The target is a cyclophilin TM1367-like domain-containing protein from Nitrososphaerota, and the sequence shown may be just one of its domains. Its site combines aromatic side chains on strands, a short proline-rich helical turn, and the loops around them.

Target sequence: MSLSRIPVRIEVEGVGSFEGELIRFYAPMTVRALLNMLPIGGAIALWDYAIYFQIELSRGAEKIVRRIKPGDILYWPPGSCIALAFSEASPPAQMVKIGEYKGDYERLRGARAGARIRISKL

The binder is a nanobody (VHH), which starts as: QVQLVESGGGLVQAGGSLRLSCAASGFTVRFYAMGWYRQAPGKQRELVAAITSDGTTNYGDSVKGRFTISRGNAKNTVYLQMNSLSVEDTAVYYCARLHVRLSSGKWTFDVQYWGQGTQVTVSS

Backbone model:
Amino acid sequence: MSLSRIPVRIEVEGVGSFEGELIRFYAPMTVRALLNMLPIGGAIALWDYAIYFQIELSRGAEKIVRRIKPGDILYWPPGSCIALAFSEASPPAQMVKIGEYKGDYERLRGARAGARIRISKL
Amino acid sequence: QVQLVESGGGLVQAGGSLRLSCAASGFTVRFYAMGWYRQAPGKQRELVAAITSDGTTNYGDSVKGRFTISRGNAKNTVYLQMNSLSVEDTAVYYCARLHVRLSSGKWTFDVQYWGQGTQVTVSS
């Protein structure tokens, strides 16, 4: 079966691991490009509703999200970054949903700037 | 090692045009926000133009309509086309690699790396 939902492991230094999925239906071409790049990672930075890290992907906003929810995996084209949301928020312009992760979102809220994150295919 | 090397500066008469280039090494420009800043004598360095990773551009009010920022991704180079130059455009122009930050729903640019600068002098 061709996977429309691709399982991933998310490891965050000082926090632990989460399981998630990249979901083609949200942004097929963006997810396709990300799958070819796995594993991805870097040093995180913080927003008030998410952690994020920069990646080397340059794509436009394939389908913008109207609302950010805890558990969203997001791509933000202007900053070329991936975000993991732990709170509900109104999105900035051009925010793209690319998947979901599961677990205790409050653990992710405690991540420190500069900590390493890694997302890999399960 | 990240390096930004500006070129194309010089002396030009008012009303004239110049094209600045910024050759980047140590990273691929299309994955980053890039900008041009300038510093006139006795003034603070100011943003002239920025281009985000997705190609969105932003211009300072005093240059809007006259200047154009662009990328040559194959040459790993950022350009600033400057038309209808005036004496007030005299400055050292700096290329910069930018980090785009979100704070309270607004984006801002933090400069990660500066180039060495290139002098532009507009004579009347």

Residues are numbered sequentially along each chain, without an antibody numbering scheme. All structures and outcomes here are computed predictions, plausible but untested by experiment. Each round mutates the parent, meaning the best nanobody so far.

## Round 1

What happens on changing phenylalanine 31 to tyrosine in CDR1 and valine 100 to tryptophan in CDR3?

Prediction: The variant is expected to be a much weaker binder. In the parent, Phe31 lies against the target's Glu56, Leu57 and Ser58, and Val100 against its Trp76 and Gly79. The variant cannot be placed reliably. Added bulk may crowd either spot, and the parent stays.

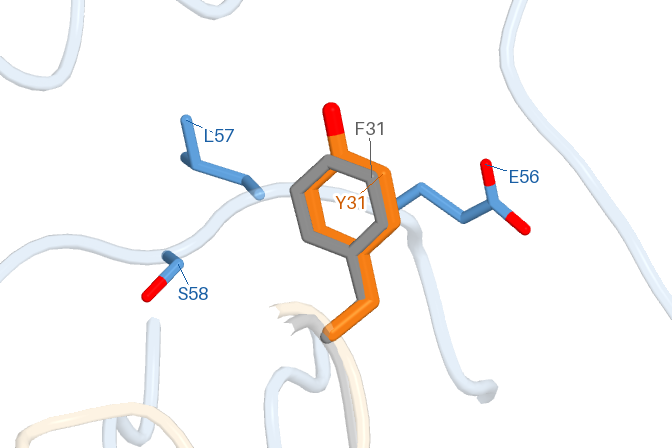
Phenylalanine 31 to tyrosine, overlaid on the parent's pose near target Glu56, Leu57 and Ser58, with the old side chain gray, the new one orange and target residues blue. The close-ups each come from a single predicted structure, whose polar contacts are dashed; the text goes by what most predictions agree on, which may be fewer bonds.

## Round 2

How does the design respond to changing aspartate 54 to serine in CDR2 and tryptophan 107 to isoleucine in CDR3?

Prediction: Expected binding is about the same, so the parent is kept. Ser54 preserves the hydrogen bond to target Gln94 and the contact with Pro77, while Ile107 still meets target Trp76. Both lose touch with target Pro78, apparently at little net cost.

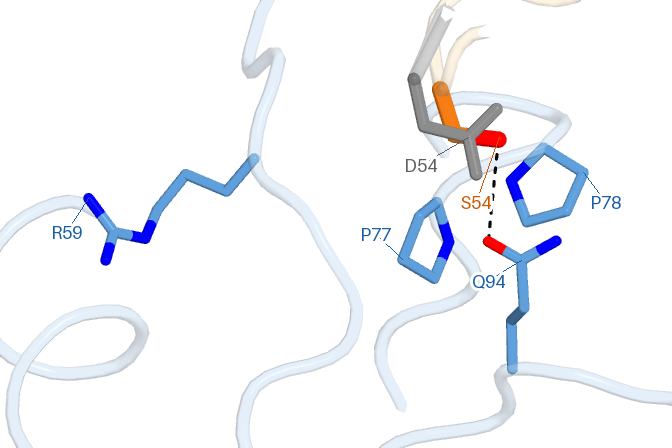
Aspartate 54 to serine, with target Pro77, Pro78 and Gln94.

## Round 3

What follows from mutating alanine 33 to valine in CDR1 and valine 100 to proline?

Prediction: This is expected to be a stronger binder, and it becomes the parent. Pro100 stays against target Trp76, gives up Gly79 and gains a backbone hydrogen bond to target Tyr52. Val33 grazes target Pro78 and Gly79, where alanine made no lasting contact.

Elsewhere, new hydrogen bonds link binder Phe31 to target Gln54, and binder Ser53 to target Pro78 and Ser80, although binder Trp107 leaves Pro78. Proline may stiffen CDR3 in a useful shape, but either mutation could be responsible.

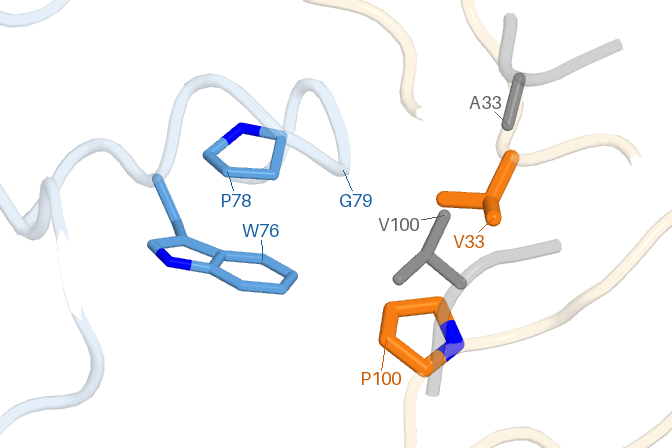
Valine 100 to proline and alanine 33 to valine, with target Trp76, Pro78 and Gly79.

## Round 4

What is the effect of changing aspartate 54 to methionine and, in CDR3, leucine 102 to valine?

Prediction: A much weaker binder is expected, with no dependable placement, and the parent stands. Methionine is poorly suited to replace Asp54's hydrogen bond to target Gln94. Valine may be too short to reach target Trp47, Trp76 and Pro92 as Leu102 does.

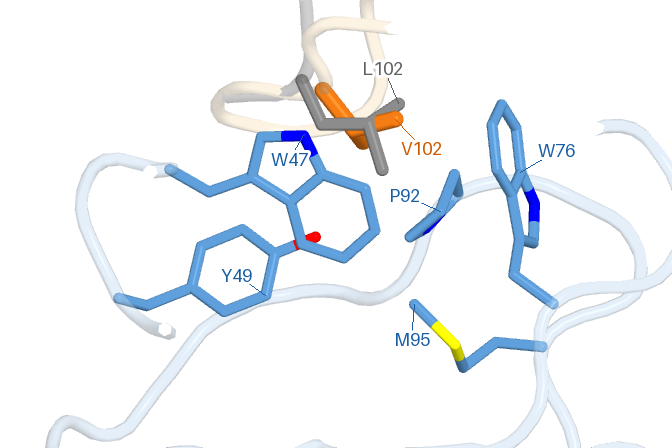
Leucine 102 to valine, with target Trp47, Trp76 and Pro92.

## Round 5

What if the mutations are serine 53 to tryptophan in CDR2 and serine 103 to glycine in CDR3?

Prediction: The pair is expected to give a far weaker binder and is dropped. Ser53 hydrogen bonds to target Ser80 and the backbone of Pro78, whereas Ser103 only skims the target's loops. No clear binding arrangement emerges. Tryptophan may not fit beside the helical turn, and glycine may loosen CDR3.

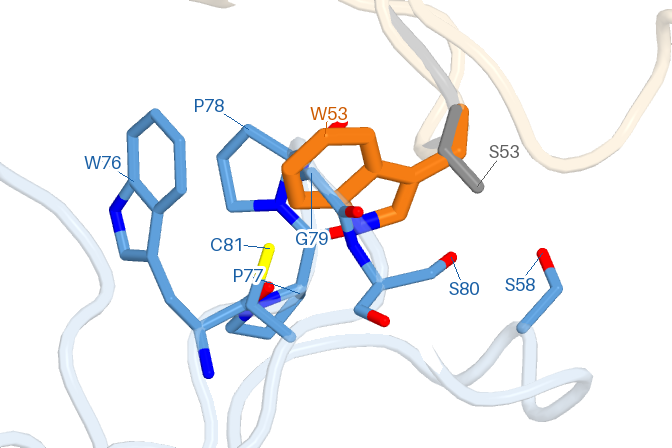
Serine 53 to tryptophan, overlaid on the parent's pose near target Pro78, Gly79 and Ser80.

## Round 6

Within CDR1, what comes of changing arginine 30 to histidine and valine 33 to tyrosine?

Prediction: The result is expected to be a much weaker binder, so the parent remains. Arg30 rests on target Ser58, and Val33 just reaches target Pro78 and Gly79. The variant's position is uncertain, but a tyrosine ring could collide with that turn, or histidine could be a poor substitute for the long arginine.

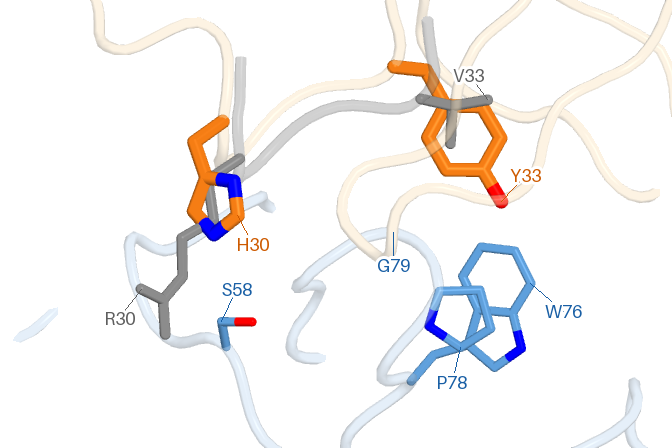
Valine 33 to tyrosine and arginine 30 to histidine, with target Ser58, Pro78 and Gly79.

## Round 7

How does the design fare on changing phenylalanine 31 to asparagine and proline 100 back to valine?

Prediction: It is expected to be a far weaker binder and is set aside. The mutations remove the ring lying along target Glu56 to Ser58 and the proline whose backbone bonds to target Tyr52, leaving no trustworthy fit. Since the starting design accommodates Val100, suspicion falls more on Asn31.

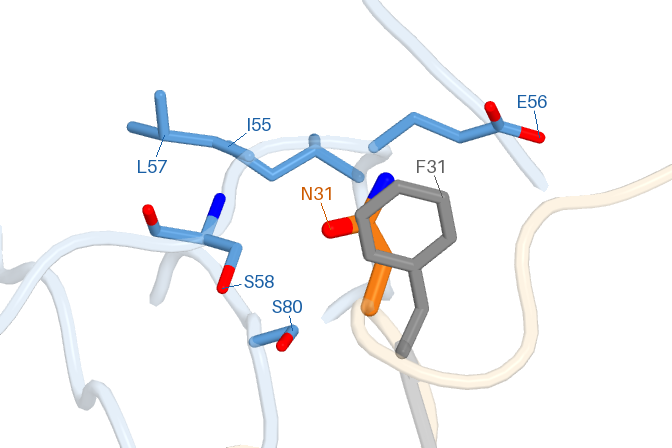
Phenylalanine 31 to asparagine, with target Glu56, Leu57 and Ser58.

## Round 8

What about the neighboring mutations phenylalanine 31 to threonine and tyrosine 32 to asparagine?

Prediction: A weaker binder is expected, and neither is kept. Thr31 retains the backbone bond to target Gln54 and both touches and hydrogen bonds to Glu56, but loses Leu57 and Ser58. Asn32 hydrogen bonds to target Gln54 where tyrosine packed against it. The new polar bonds, which must compete with water, seem not to repay the lost aromatic packing.

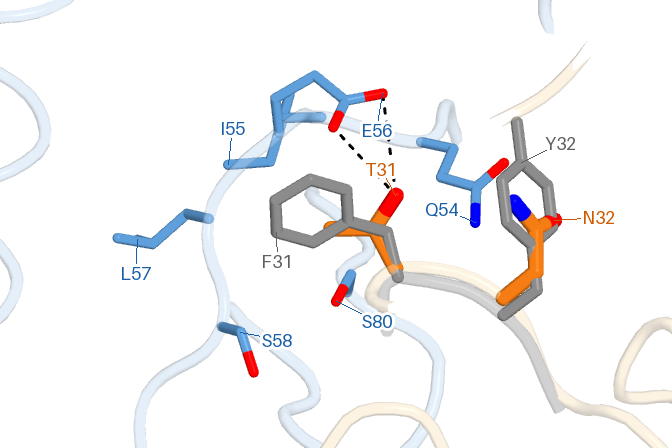
Phenylalanine 31 to threonine and tyrosine 32 to asparagine, with target Gln54, Glu56, Leu57 and Ser58.

## Round 9

What results from mutating arginine 30 to serine and aspartate 54 to serine?

Prediction: This variant is expected to be a much weaker binder, and the parent stays. Arg30 meets target Ser58, and Asp54 meets target Pro77, Pro78 and Gln94, but the serines' contacts cannot be established. Ser54 is tolerated in round 2, which points toward the loss of arginine, though that round has a different parent.

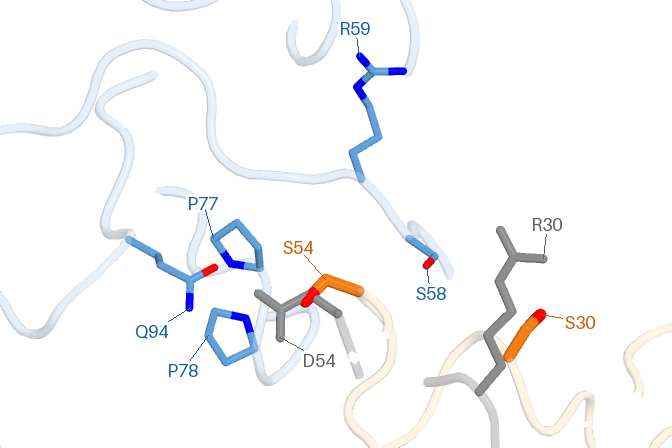
Aspartate 54 to serine and arginine 30 to serine, with target Ser58, Pro77, Pro78 and Gln94.

## Round 10

How is binding affected by changing threonine 52 to methionine in CDR2 and serine 103 to lysine?

Prediction: The nanobody is expected to be a weaker binder, so both are discarded. Met52 keeps threonine's contact with target Pro78 and adds Trp76, while Lys103 only brushes target Asp48. Binder Ser53 gains contact with target Gly79.

However, binder Phe31 loses its bond to target Gln54, and binder Asp54 and His99 stop packing against target Pro77 and Tyr52, respectively. A longer side chain may gain local contact while displacing its neighbors.

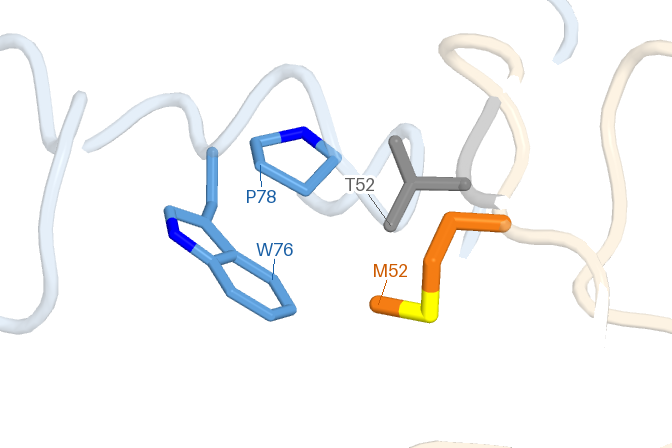
Threonine 52 to methionine, with target Trp76 and Pro78.

## Round 11

Within CDR2, what follows from changing serine 53 to asparagine and aspartate 54 to valine?

Prediction: A far weaker binder is expected, leaving the parent in place. The original pair hugs the target's helical turn and hydrogen bonds to its Pro78, Ser80 and Gln94. The variant finds no convincing orientation, perhaps because asparagine needs more room or because valine's side chain cannot hydrogen bond.

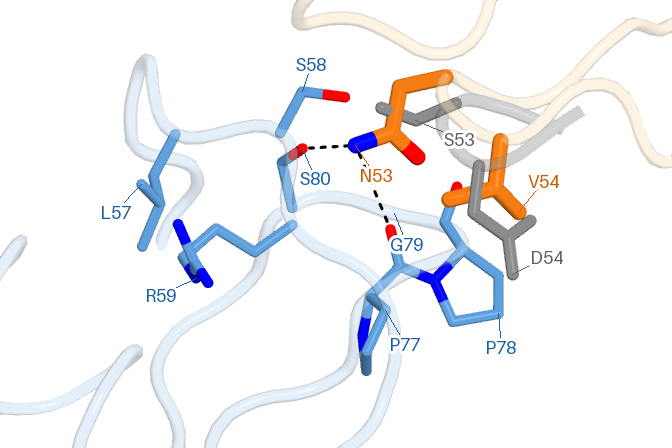
Serine 53 to asparagine and aspartate 54 to valine, with target Pro77, Pro78 and Ser80.

## Round 12

What if phenylalanine 31 to tryptophan is paired with aspartate 54 to serine?

Prediction: Together they are expected to make a much weaker binder, and neither is adopted. The variant's contacts are unresolved. Tryptophan may be too broad for phenylalanine's place along target Glu56 to Ser58, although a cost from Ser54 beside target Pro78 cannot be excluded.

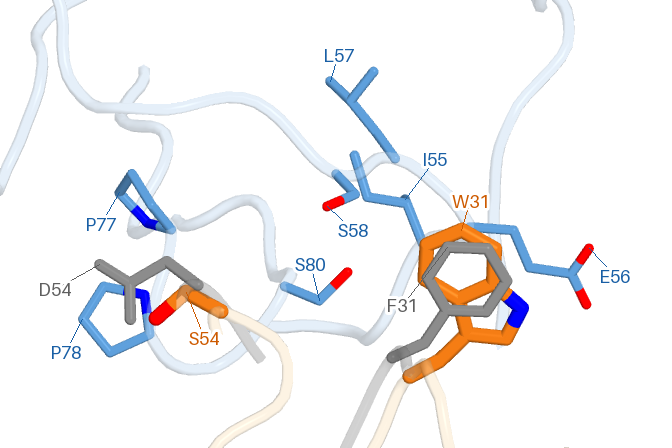
Phenylalanine 31 to tryptophan and aspartate 54 to serine, with target Glu56, Leu57, Ser58 and Pro78.

## Round 13

Within CDR3, what comes of mutating serine 103 to threonine and tryptophan 107 to valine?

Prediction: The variant is expected to be a much stronger binder and becomes the parent. Thr103 settles against target Asp48, which serine only grazed, and Val107 maintains contact with target Trp76. Binder Leu102 gains a backbone-to-backbone bond with target Asp48, while binder Pro100 and Ser104 now pack against target Tyr52 and Ala89, respectively. Binder Ser53 loses its bond to target Ser80, and binder His99 its packing against Tyr52.

The compact, branched side chains may seat CDR3 more closely. The similar Ile107 brings no gain in round 2, so Thr103 or the combination may matter, but neither mutation is tested alone.

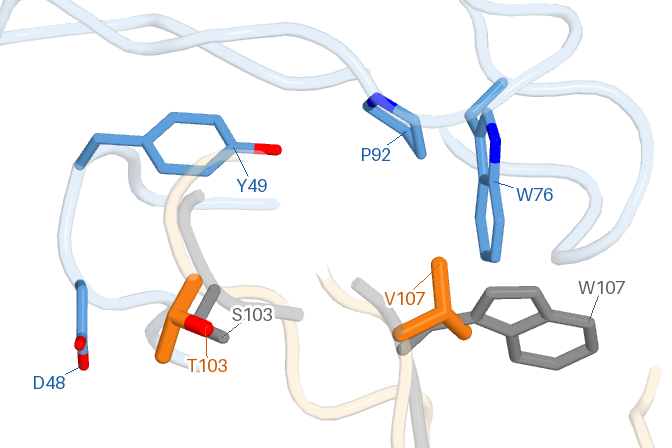
Serine 103 to threonine and tryptophan 107 to valine, with target Asp48, Trp76 and Pro92.

## Round 14

What is the effect of changing arginine 101 to methionine and serine 104 to aspartate, both in CDR3?

Prediction: A comparable binder is expected, and the parent is retained. Like arginine, Met101 hardly reaches target Leu46 and Trp47. Asp104 keeps serine's contacts with target Ala89 and the Ser90 backbone, and adds a hydrogen bond to Ser90. The cost of stripping water from aspartate may offset that gain.

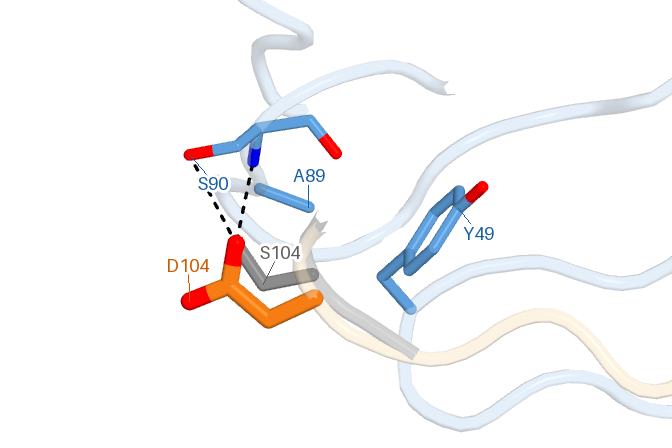
Serine 104 to aspartate, with target Tyr49, Ala89 and Ser90.

## Round 15

How does the design respond to changing arginine 101 to valine and glutamine 112 to aspartate, also in CDR3?

Prediction: It is expected to be a stronger binder and takes over as parent. Val101 only brushes target Trp47, position 112 makes no steady contact before or after, and binder His99 loses its hydrogen bond to target Tyr52. These contacts do not explain the gain. A change in loop shape or charge is possible.

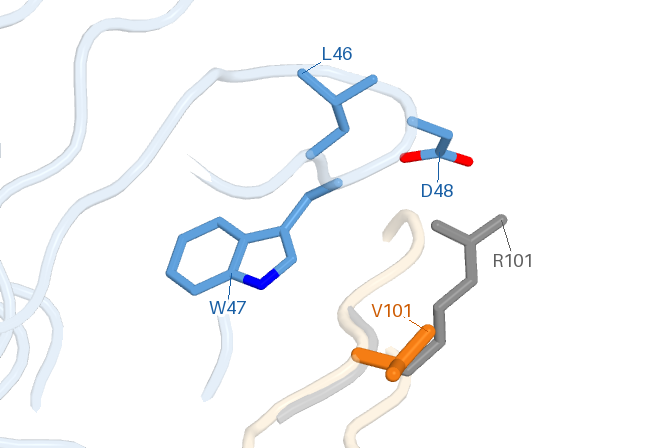
Arginine 101 to valine, with target Leu46, Trp47 and Asp48.

## Round 16

What happens on mutating phenylalanine 31 to methionine and proline 100 to leucine?

Prediction: A much weaker binder is expected, without a reliable placement, so the parent stands. Pro100 now nestles among target Trp47, Tyr52 and Trp76, with backbone bonds to Trp47 and Tyr52, while Phe31 covers target Glu56 to Ser58. More flexible side chains may fail to reproduce the fit of either ring.

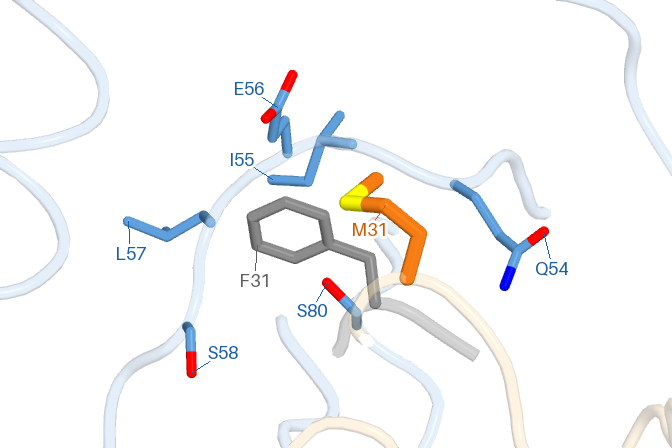
Phenylalanine 31 to methionine, with target Gln54, Glu56, Leu57 and Ser58.

## Round 17

What results from changing leucine 102 to methionine and glycine 105 to aspartate in CDR3?

Prediction: The variant is expected to be about as strong a binder as the parent, which stays. Met102 keeps leucine's contacts and also reaches target Pro92 and Met95, while binder Arg30 and Ser53 gain contact with target Ser58. But Asp105 loses glycine's backbone bond to target Ser90, and binder Ser104 releases target Ala89 and Ser90. The gains and losses appear to cancel.

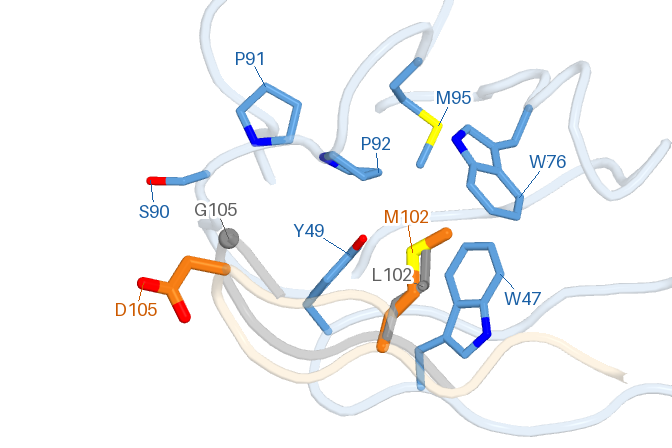
Leucine 102 to methionine and glycine 105 to aspartate, with target Trp47, Ser90, Pro92 and Met95.

## What the target wants

The best design comes from round 15 and is expected to be a much stronger binder than the start. It carries alanine 33 to valine, valine 100 to proline, arginine 101 to valine, serine 103 to threonine, tryptophan 107 to valine and glutamine 112 to aspartate. Its interface is modelled with confidence.

Final sequence: QVQLVESGGGLVQAGGSLRLSCAASGFTVRFYVMGWYRQAPGKQRELVAAITSDGTTNYGDSVKGRFTISRGNAKNTVYLQMNSLSVEDTAVYYCARLHPVLTSGKVTFDVDYWGQGTQVTVSS

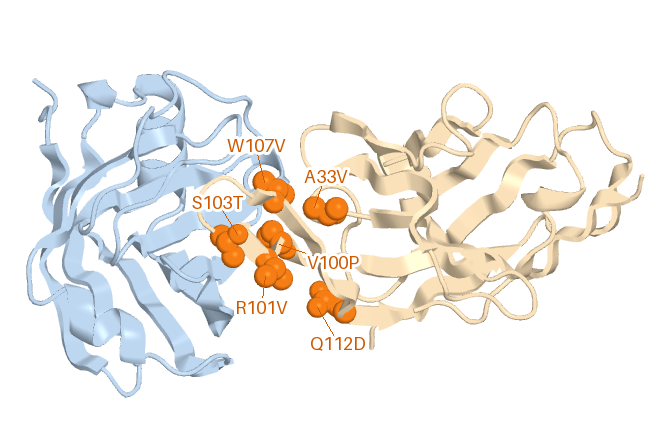
The final complex, with the target pale blue, the binder pale orange and side chains that differ from the start as orange spheres.

The predictions favor a CDR3 that brings mostly compact hydrophobic side chains to the target's aromatic patch of Trp47, Tyr49, Tyr52 and Trp76. Binder Pro100, Leu102 and Val107 do this, joined by Phe109. Backbone hydrogen bonds secure the loop, with binder Thr103 against target Asp48 and binder Ser104 and Gly105 bonded to target Ser90. Binder Val101 and Asp112 are favored together, for reasons the contacts leave open.

In CDR1, the predictions favor Phe31 along target Glu56 to Ser58 and Tyr32 against target Gln54. In CDR2, they favor small polar residues at positions 52 to 54, fitting around target Pro78 and bonding to Gln94.

They disfavor replacing the binder's Phe31 or Pro100, placing bulky residues at 33, 52 or 53, putting hydrophobic ones at 54, and shortening Arg30 or Leu102. Each of these cautions is inferred from paired mutations, so the partner mutation may share the blame.